# Designing a minibinder against an Actinomycetota oxidoreductase

The target is an oxidoreductase from Actinomycetota.

Target sequence: MADEDGVPTLIEWAGGPPAITRLINAFYDRVERDDLLSPFFPGGVSREHREHVSAWWVEVFGGPPDYTERHGGYDAMLAHHRGLAITGEHRLRFATTMSQAADDADLPADPEFRAAIMGYAEWGTRLAVQNSQPGT

Starting binder: MSVEEEFERLKRFAEEFKRDFKELIEELRSYGVPPRYLIKQLRNFYKFMMRGFERLLERLEELIERQ

Co-folded model of the target and the binder:
């Protein structure tokens, strides 16, 4: 439900943690088939990785703090990107793929919700680029 | 990890918070997120980052207690 200000958290609007699980699985299913992105995940994207990324977005979207409590939090997320050499082309493909995954997962089609999802996707992919460069 | 290294990590966290907060505002605004929802997202992001900060402080306390 909405908190005290009557505005739902993004996680509430999405339909709770199961909706994010659907989104992240749809996202990584597409990543596994994408010739540009799949080399980041030799052998595919593991169930554990999908669970960790789902927990991250659940928490960032206002849900339970499982990523911080169990997976190392913000610091761990940044560290996981070191040395990957993610380019601007990769960033754009990840963001586009997230938009497509939202459709695959039947997330709310409300324009305000989709704007927030895309803003977060652009934000997250920019962080990944910044933290993946040599010397970071 | 030394206590000194952990203090340096805290300083880096402050710079990361500043960067991430500014960029989140920019991205959400550029996609047209209405002000009411933008404020909600910023408040949630602040809480998320403060949990990360508290985790760093807890690590520092543990290191001090072991010395």
């Amino acid at each position: 439900m909405a908190d005290e200000d009557g505005v739902p958290t993004l996680i509430e609007w999405a339909g709770g943690p199961p909706a994010i699980t659907r989104l992240i699985n749809a996202f990584y299913d597409r990543v596994e088939r994408d010739d540009l992105l799949s080399p980041f995940f030799p052998g595919g994207v593991s169930r554990e990785h999908r669970e960790h990324v789902s927990a991250w977005w659940v928490e960032v979207f206002g849900g339970p703090p499982d990523y911080t409590e169990r997976h190392g939090g913000y610091d761990a997320m940044l560290a996981h990107h070191r040395g990957l050499a993610i380019t601007g082309e990769h960033r754009l493909r990840f963001a586009t793929t997230m938009s497509q995954a939202a459709d695959d997962a039947d997330l709310p089609a409300d324009p305000e919700f989709r704007a927030a999802i895309m803003g977060y996707a652009e934000w997250g992919t920019r962080l990944a680029v910044q933290n993946s460069q040599p010397g970071t | 990890m030394s206590v000194e290294e952990e203090f340096e990590r805290l300083k880096r966290f402050a710079e990361e918070f500043k960067r991430d907060f500014k960029e989140l505002i920019e991205e959400l605004r550029s996609y047209g997120v209405p002000p009411r929802y933008l404020i909600k997202q910023l408040r949630n992001f602040y809480k998320f980052m403060m949990r990360g900060f508290e985790r760093l402080l807890e690590r520092l306390e543990e290191l001090i207690e072991r010395q």

All structures and binding outcomes here are computer predictions, not measurements.

## 1. Binder R9, L28 and K40

Problem: Binder R9 pairs with target D75, L28 rests on target A116, G119 and Y120, and K40 grips target D3 and V7 through T9. What follows from R9->K, L28->Y and K40->R?

Solution: Predicted affinity falls, so the starting binder remains the working design. The mutant cannot be placed reliably. Tyrosine may crowd the space at 28, but no substitution is isolated.

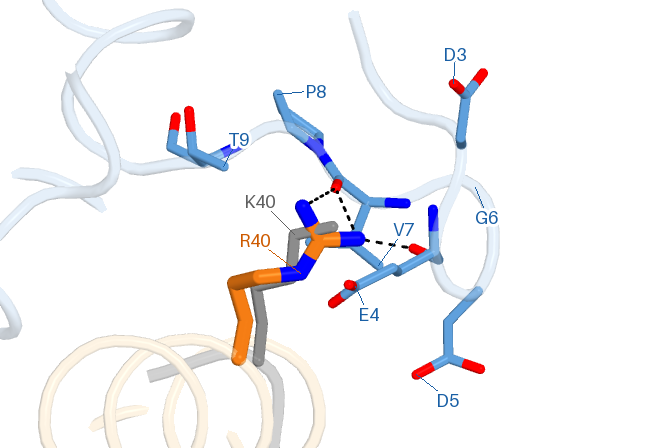
K40->R beside target D3, V7, P8 and T9, with the old side chain gray, the new one orange and target residues blue. Here and below, any dashes link polar atoms that lie close in one sampled model; the description keeps to bonds found in a majority of the models.

## 2. Binder Y37

Problem: Y37, on the second helix, lies against target V7, W13 and E112. How does Y37->W fare?

Solution: It is a far poorer predicted binder and is dropped. No dependable binding arrangement emerges, perhaps because tryptophan is too bulky here.

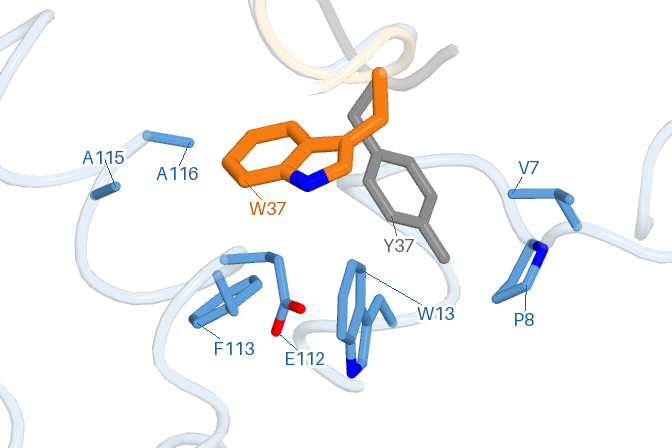
Y37->W near target V7, W13 and E112.

## 3. Binder R19

Problem: R19, on the first helix, hydrogen-bonds to target Q130. Does R19->K matter?

Solution: Predicted affinity hardly moves, and R19 stays. Lysine loses the bond and sits near the like charge of target R126, while binder D20 gains a salt bridge to R126, possibly compensating.

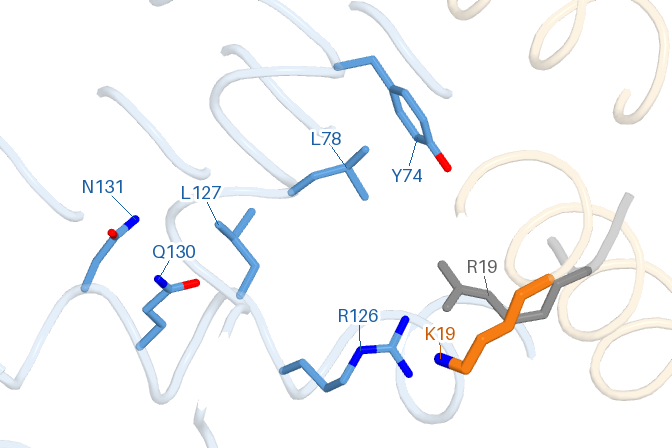
R19->K near target R126 and Q130.

## 4. Binder L24 and R36

Problem: L24 nestles against target Y120 and W123, and R36 touches target V7. What do L24->E and R36->Q do?

Solution: The mutant is predicted to bind much worse and is discarded. Its placement is uncertain. Burying a charge against aromatic rings is the likelier cause, though R36->Q may contribute.

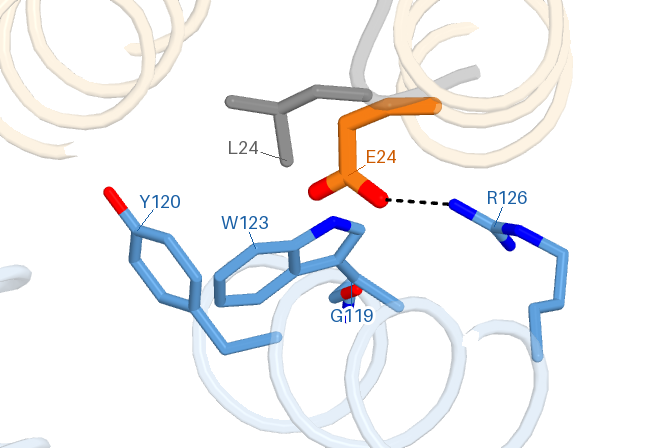
L24->E beside target Y120 and W123.

## 5. Binder E23

Problem: E23, on the first helix, hydrogen-bonds to target Q130. What happens with E23->N?

Solution: Predicted affinity rises, and this becomes the working design. Asparagine lies against target R126 and hydrogen-bonds to it, while binder E26 gains a salt bridge to the same arginine. That rearrangement may explain the gain, despite a lost bond from binder Y31 to target E122.

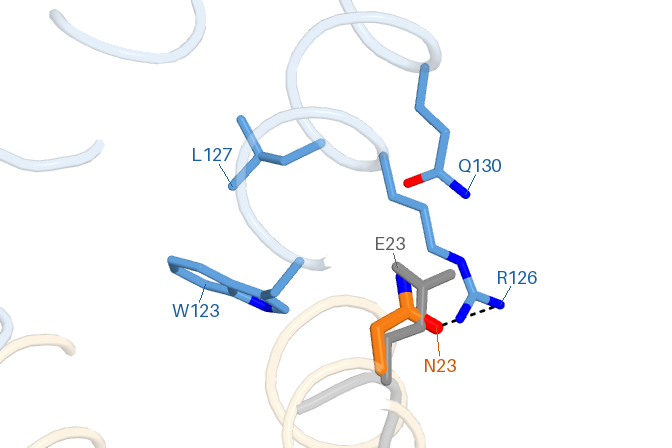
E23->N near target R126 and Q130.

## 6. Binder Y31, N44 and F45

Problem: Y31 covers target A115, M118, G119 and E122, N44 bonds to the target's V60 backbone, and F45 meets target Y74 and W123. What comes of Y31->F, N44->S and F45->Y?

Solution: Predicted binding is about the same, so none is kept. F31 covers the same patch, S44 scarcely reaches the target, and Y45 adds contact with V60 and a hydrogen bond to Y74. Gains and losses may cancel.

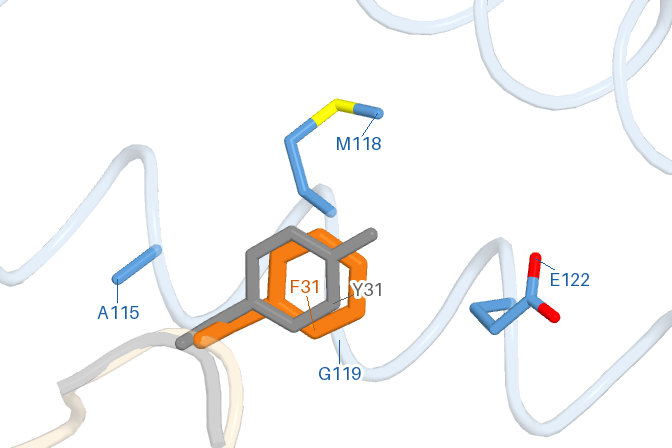
Y31->F against target A115, M118, G119 and E122.

## 7. Binder D20 and Y37

Problem: D20 sits among target Y74, W123 and L127, bonding to Y74 and, through a backbone atom, to W123. Y37 touches target V7, W13 and E112. What about D20->E with Y37->L?

Solution: Predicted affinity holds level, and the working design stands. E20 leaves Y74 but bonds to W123, while L37 gives up only V7. Position 37 apparently needs no ring.

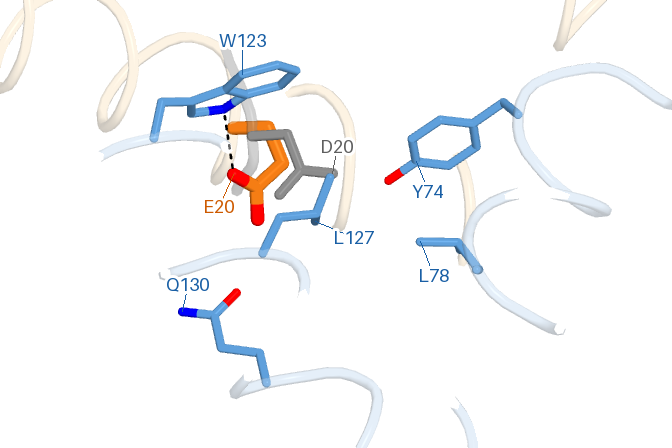
D20->E among target Y74, W123 and L127.

## 8. Binder D20

Problem: D20 still holds its charge among target Y74, W123 and L127. How does D20->Q alone fare?

Solution: This is a better predicted binder and is carried forward. Q20 bonds to W123 and leans on L127, while binder E16 takes over the bond to Y74. Glutamate made similar contacts at 20, so a neutral amide may suit these greasy surroundings better.

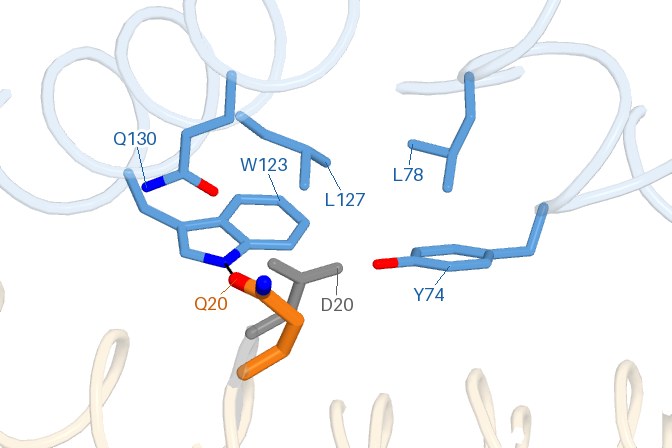
D20->Q among target Y74, W123 and L127.

## 9. Binder E16, Y37 and L56

Problem: E16 bonds to target Y74, Y37 spans target V7, W13 and E112, and L56, on the second helix, only grazes target D75. What results from E16->D, Y37->V and L56->H?

Solution: The mutant is predicted to bind better, and all three are kept. D16 retains the Y74 bond, V37 touches just W13, and H56 hydrogen-bonds to D75. Binder Q20 also gains a bond to target Q130. The added polar contacts may help, but credit cannot be divided.

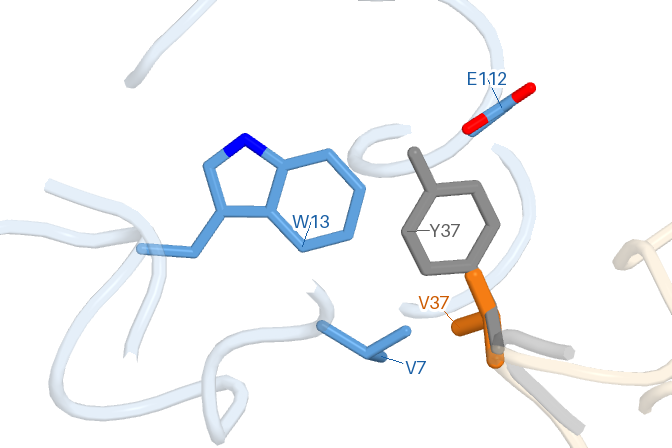
Y37->V near target V7, W13 and E112.

## 10. Binder P34 and Q41

Problem: P34, in the loop between the helices, touches target E112. Q41 contacts target L10 and bonds to target Y120. What do P34->S and Q41->N bring?

Solution: Predicted affinity rises, giving a new working design. S34 forms side-chain and backbone hydrogen bonds with E112, N41 preserves glutamine's contacts, and binder V37 now reaches E112. Serine offers donors that proline lacks, a plausible reason, though neither substitution is tested alone.

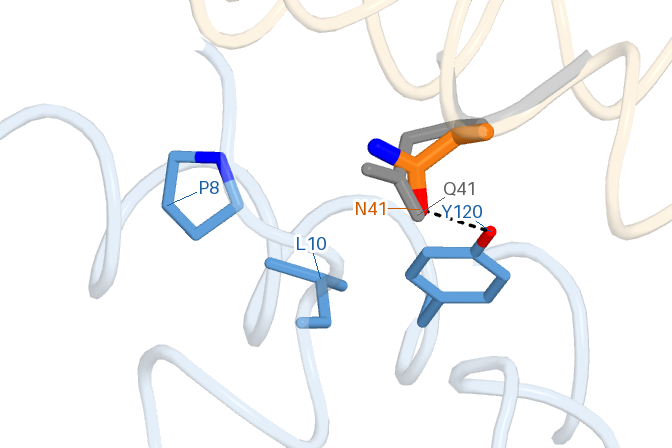
Q41->N beside target L10 and Y120.

## 11. Binder V37 and F48

Problem: V37 rests on target W13 and E112. F48, on the second helix, sits among target W56, E59, V60 and Y74. What is the effect of V37->N and F48->L?

Solution: Predicted affinity falls sharply, and both are rejected. N37 makes almost no contact, while L48 keeps the same neighbors with a smaller side chain. Looser hydrophobic packing at either site could be responsible.

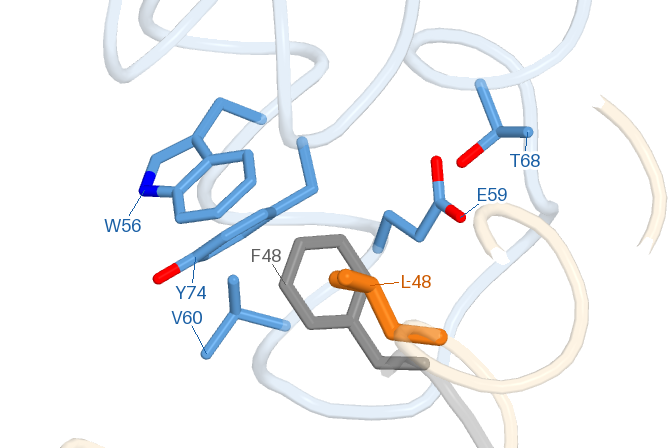
F48->L among target W56, E59, V60 and Y74.

## 12. Binder D16

Problem: D16, on the first helix, touches target Y74 and hydrogen-bonds to it. How does D16->F compare?

Solution: It is a poorer predicted binder, so D16 stays. Phenylalanine spreads over target Y74, L78 and L127 but cannot make the hydrogen bond, and binder H56 loses its bond to target D75. The extra nonpolar contact seemingly does not repay those losses.

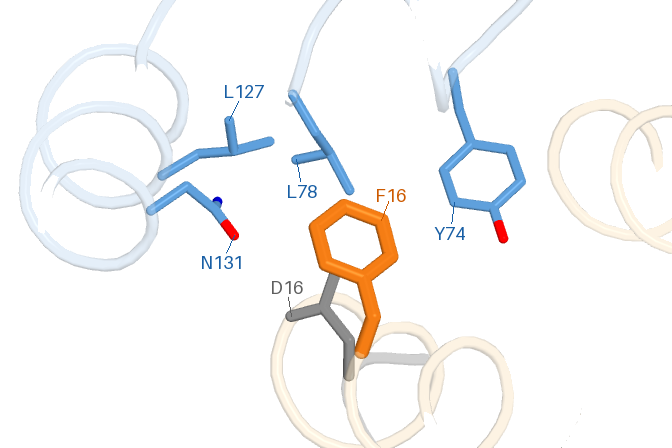
D16->F near target Y74, L78 and L127.

## 13. Binder Q20, F48 and M49

Problem: Q20 bonds to target W123 and Q130, F48 occupies the site by target W56 and V60, and M49 touches target Y74. What follows from Q20->G, F48->W and M49->I?

Solution: The mutant is predicted to bind far worse and is set aside. G20 makes only backbone bonds, W48 adds target W123 and bonds to target E59 and T68, and I49 stays on Y74. Glycine may weaken the helix, or tryptophan may crowd its site.

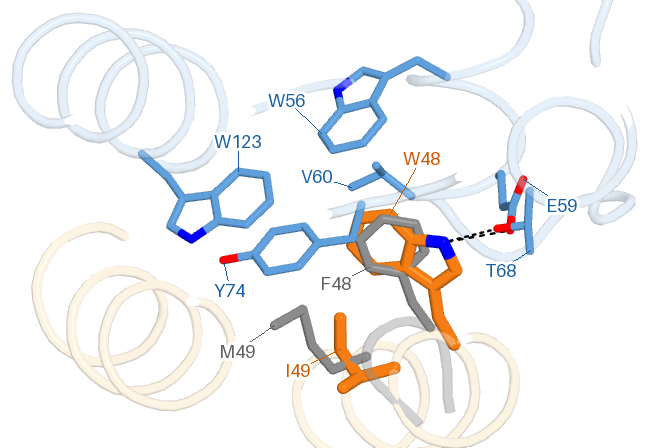
F48->W and M49->I near target W56, E59, V60, T68, Y74 and W123.

## 14. Binder Q20, N41 and R55

Problem: Q20 reaches target W123, L127 and Q130, N41 engages target L10 and Y120, and R55 bonds to the target backbone at T68 and G72. What happens with Q20->N, N41->A and R55->E?

Solution: Predicted affinity drops steeply, and the working design is unchanged. N20 bonds to target Y74 and W123 but misses L127 and Q130. A41 merely touches Y120, and E55 loses the backbone bonds. Any of these losses could matter.

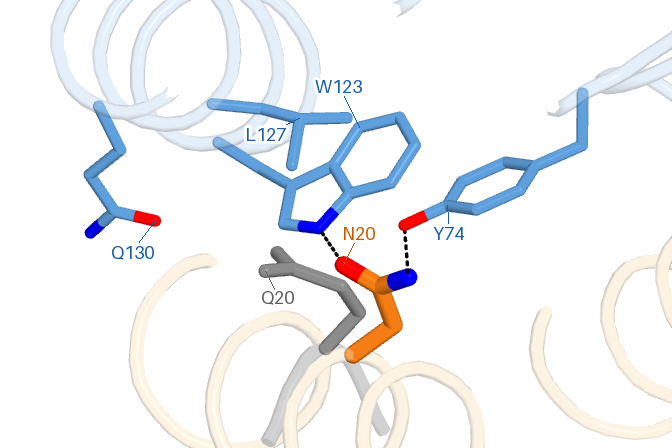
Q20->N among target Y74, W123, L127 and Q130.

## 15. Binder F13

Problem: F13, on the first helix, leans on target Y74. Does F13->Y change anything?

Solution: Predicted binding is essentially unchanged, and F13 stays. Tyrosine also touches target D75, but its hydroxyl gains no hydrogen bond to the target, which may be why it adds little.

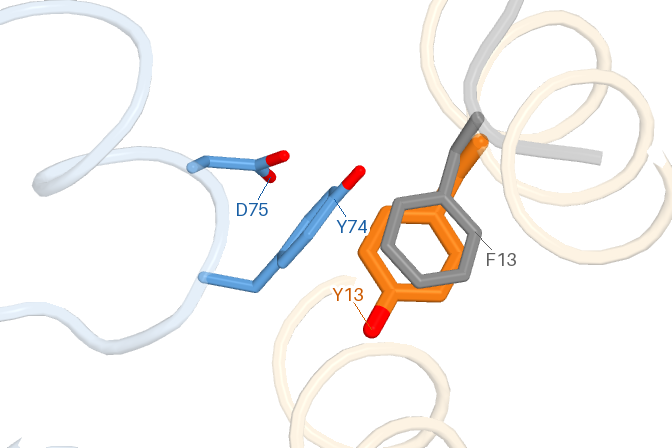
F13->Y beside target Y74 and D75.

## 16. Binder E27

Problem: E27 lies over target G119, E122 and W123, close to the like charge of E122 but salt-bridged to target R126. What does E27->Q do?

Solution: The mutant is a comparable predicted binder and is not adopted. Glutamine keeps the packing and hydrogen-bonds to R126. Relief from repulsion probably offsets the lost salt bridge.

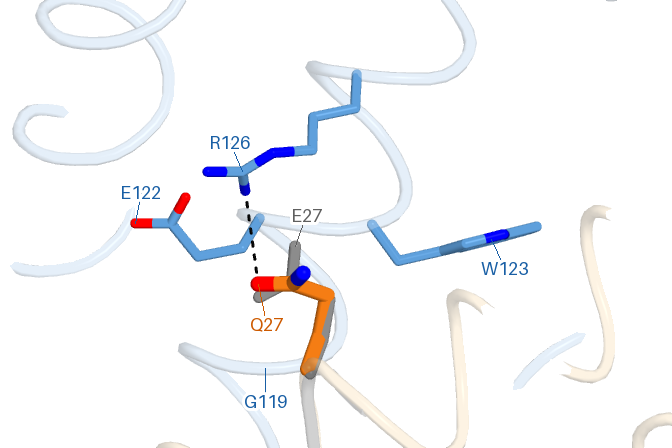
E27->Q near target G119, E122, W123 and R126.

## 17. Binder Q20, N23 and F45

Problem: Q20 bonds to target W123 and Q130, N23 now only brushes those residues, and F45 rests on W123. What comes of Q20->D, N23->E and F45->M?

Solution: This is a much poorer predicted binder and is discarded. D20 takes the bond to target Y74 from binder D16, E23 pairs with target R126 and bonds to Q130, and M45 touches target V60, Y74 and W123. Undoing two earlier gains probably hurts despite the new salt bridge, though methionine may share the blame.

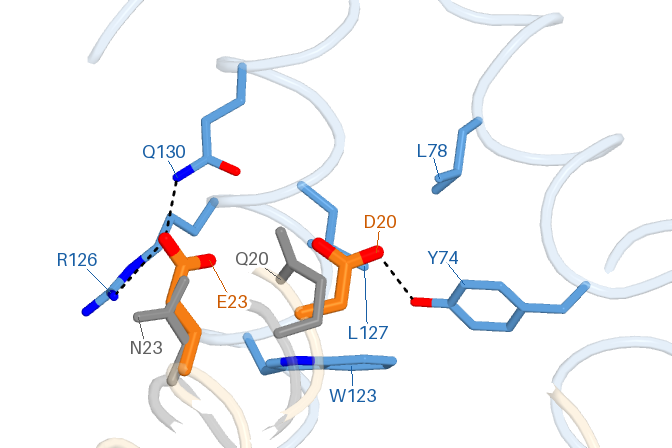
Q20->D and N23->E near target Y74, W123, R126, L127 and Q130.

## 18. Binder V33, V37 and F48

Problem: Loop residue V33 touches target A115 and A116, V37 meets target W13 and E112, and F48 sits among target W56, E59, V60 and Y74. How do V33->F, V37->I and F48->Y fare?

Solution: Predicted affinity falls a long way, so none is kept. F33 and I37 retain their partners, and Y48 bonds to W56 and the Y74 backbone. However, binder S34 loses a bond to E112, and binder L28 leaves A116. The added bulk may lever the binder away.

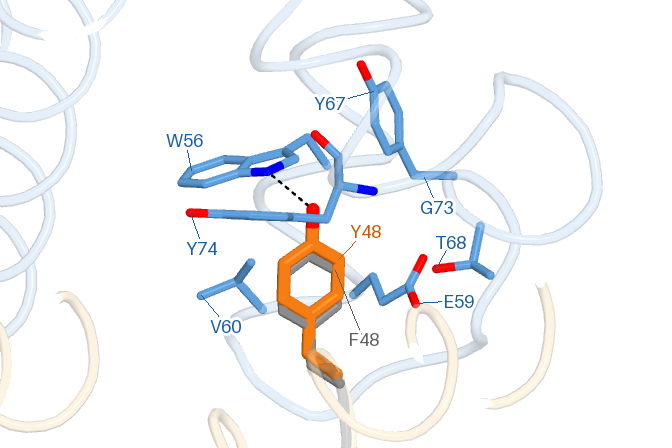
F48->Y among target W56, E59, V60 and Y74.

## 19. Binder E27 and N41

Problem: E27 forms a salt bridge with target R126, while N41 touches target L10 and bonds to target Y120. What results from E27->F and N41->S?

Solution: The mutant is predicted to bind worse, and both are dropped. F27 covers target G119, E122, W123 and R126 without a polar bond, and S41 loses L10 and the Y120 bond. Either loss may explain the fall.

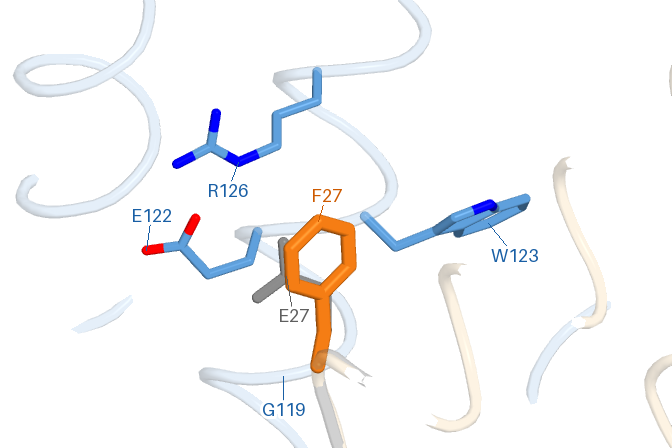
E27->F against target G119, E122, W123 and R126.

## The final design and what this target wants

The best design is mutant 10, a far better predicted binder than the start, with a confidently modelled interface. It carries E16->D, D20->Q, E23->N, P34->S, Y37->V, Q41->N and L56->H.

Final binder: MSVEEEFERLKRFAEDFKRQFKNLIEELRSYGVSPRVLIKNLRNFYKFMMRGFERHLERLEELIERQ

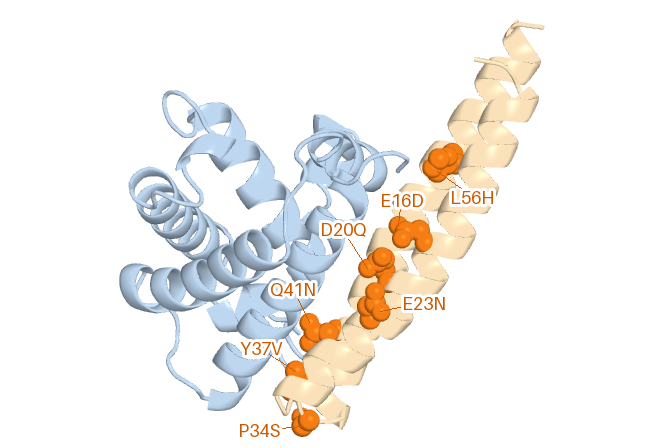
The final complex, with the target pale blue, the binder pale orange and the side chains that differ from the start as orange spheres.

The predictions favor a hydrophobic core: binder L24 and L28 against the target helix bearing Y120 and W123, F45 on W123, and F48 among target W56, V60 and Y74. Every mutant that replaces F48 is a far poorer predicted binder, though each carries other substitutions. A modest nonpolar residue such as valine suits binder position 37, beside target W13.

Around this core they favor hydrogen-bonding side chains: binder D16 to target Y74, Q20 to W123 and Q130, S34 to E112, N41 to Y120 and H56 to D75. The neutral amides at 20 and 23 have the clearest support, since each helps on its own. Basic residues hold the edges, with binder K40 at target D3 and D5, R51 at E59, and R55 at the T68 and G72 backbone. Binder 13 accepts phenylalanine or tyrosine, and 27 glutamate or glutamine.

The predictions argue against tryptophan at binder 37 and phenylalanine at 16. On evidence from combined substitutions, they also discourage a charge at 24, extra bulk at 28 or 33, and shorter side chains than Q20 and N41.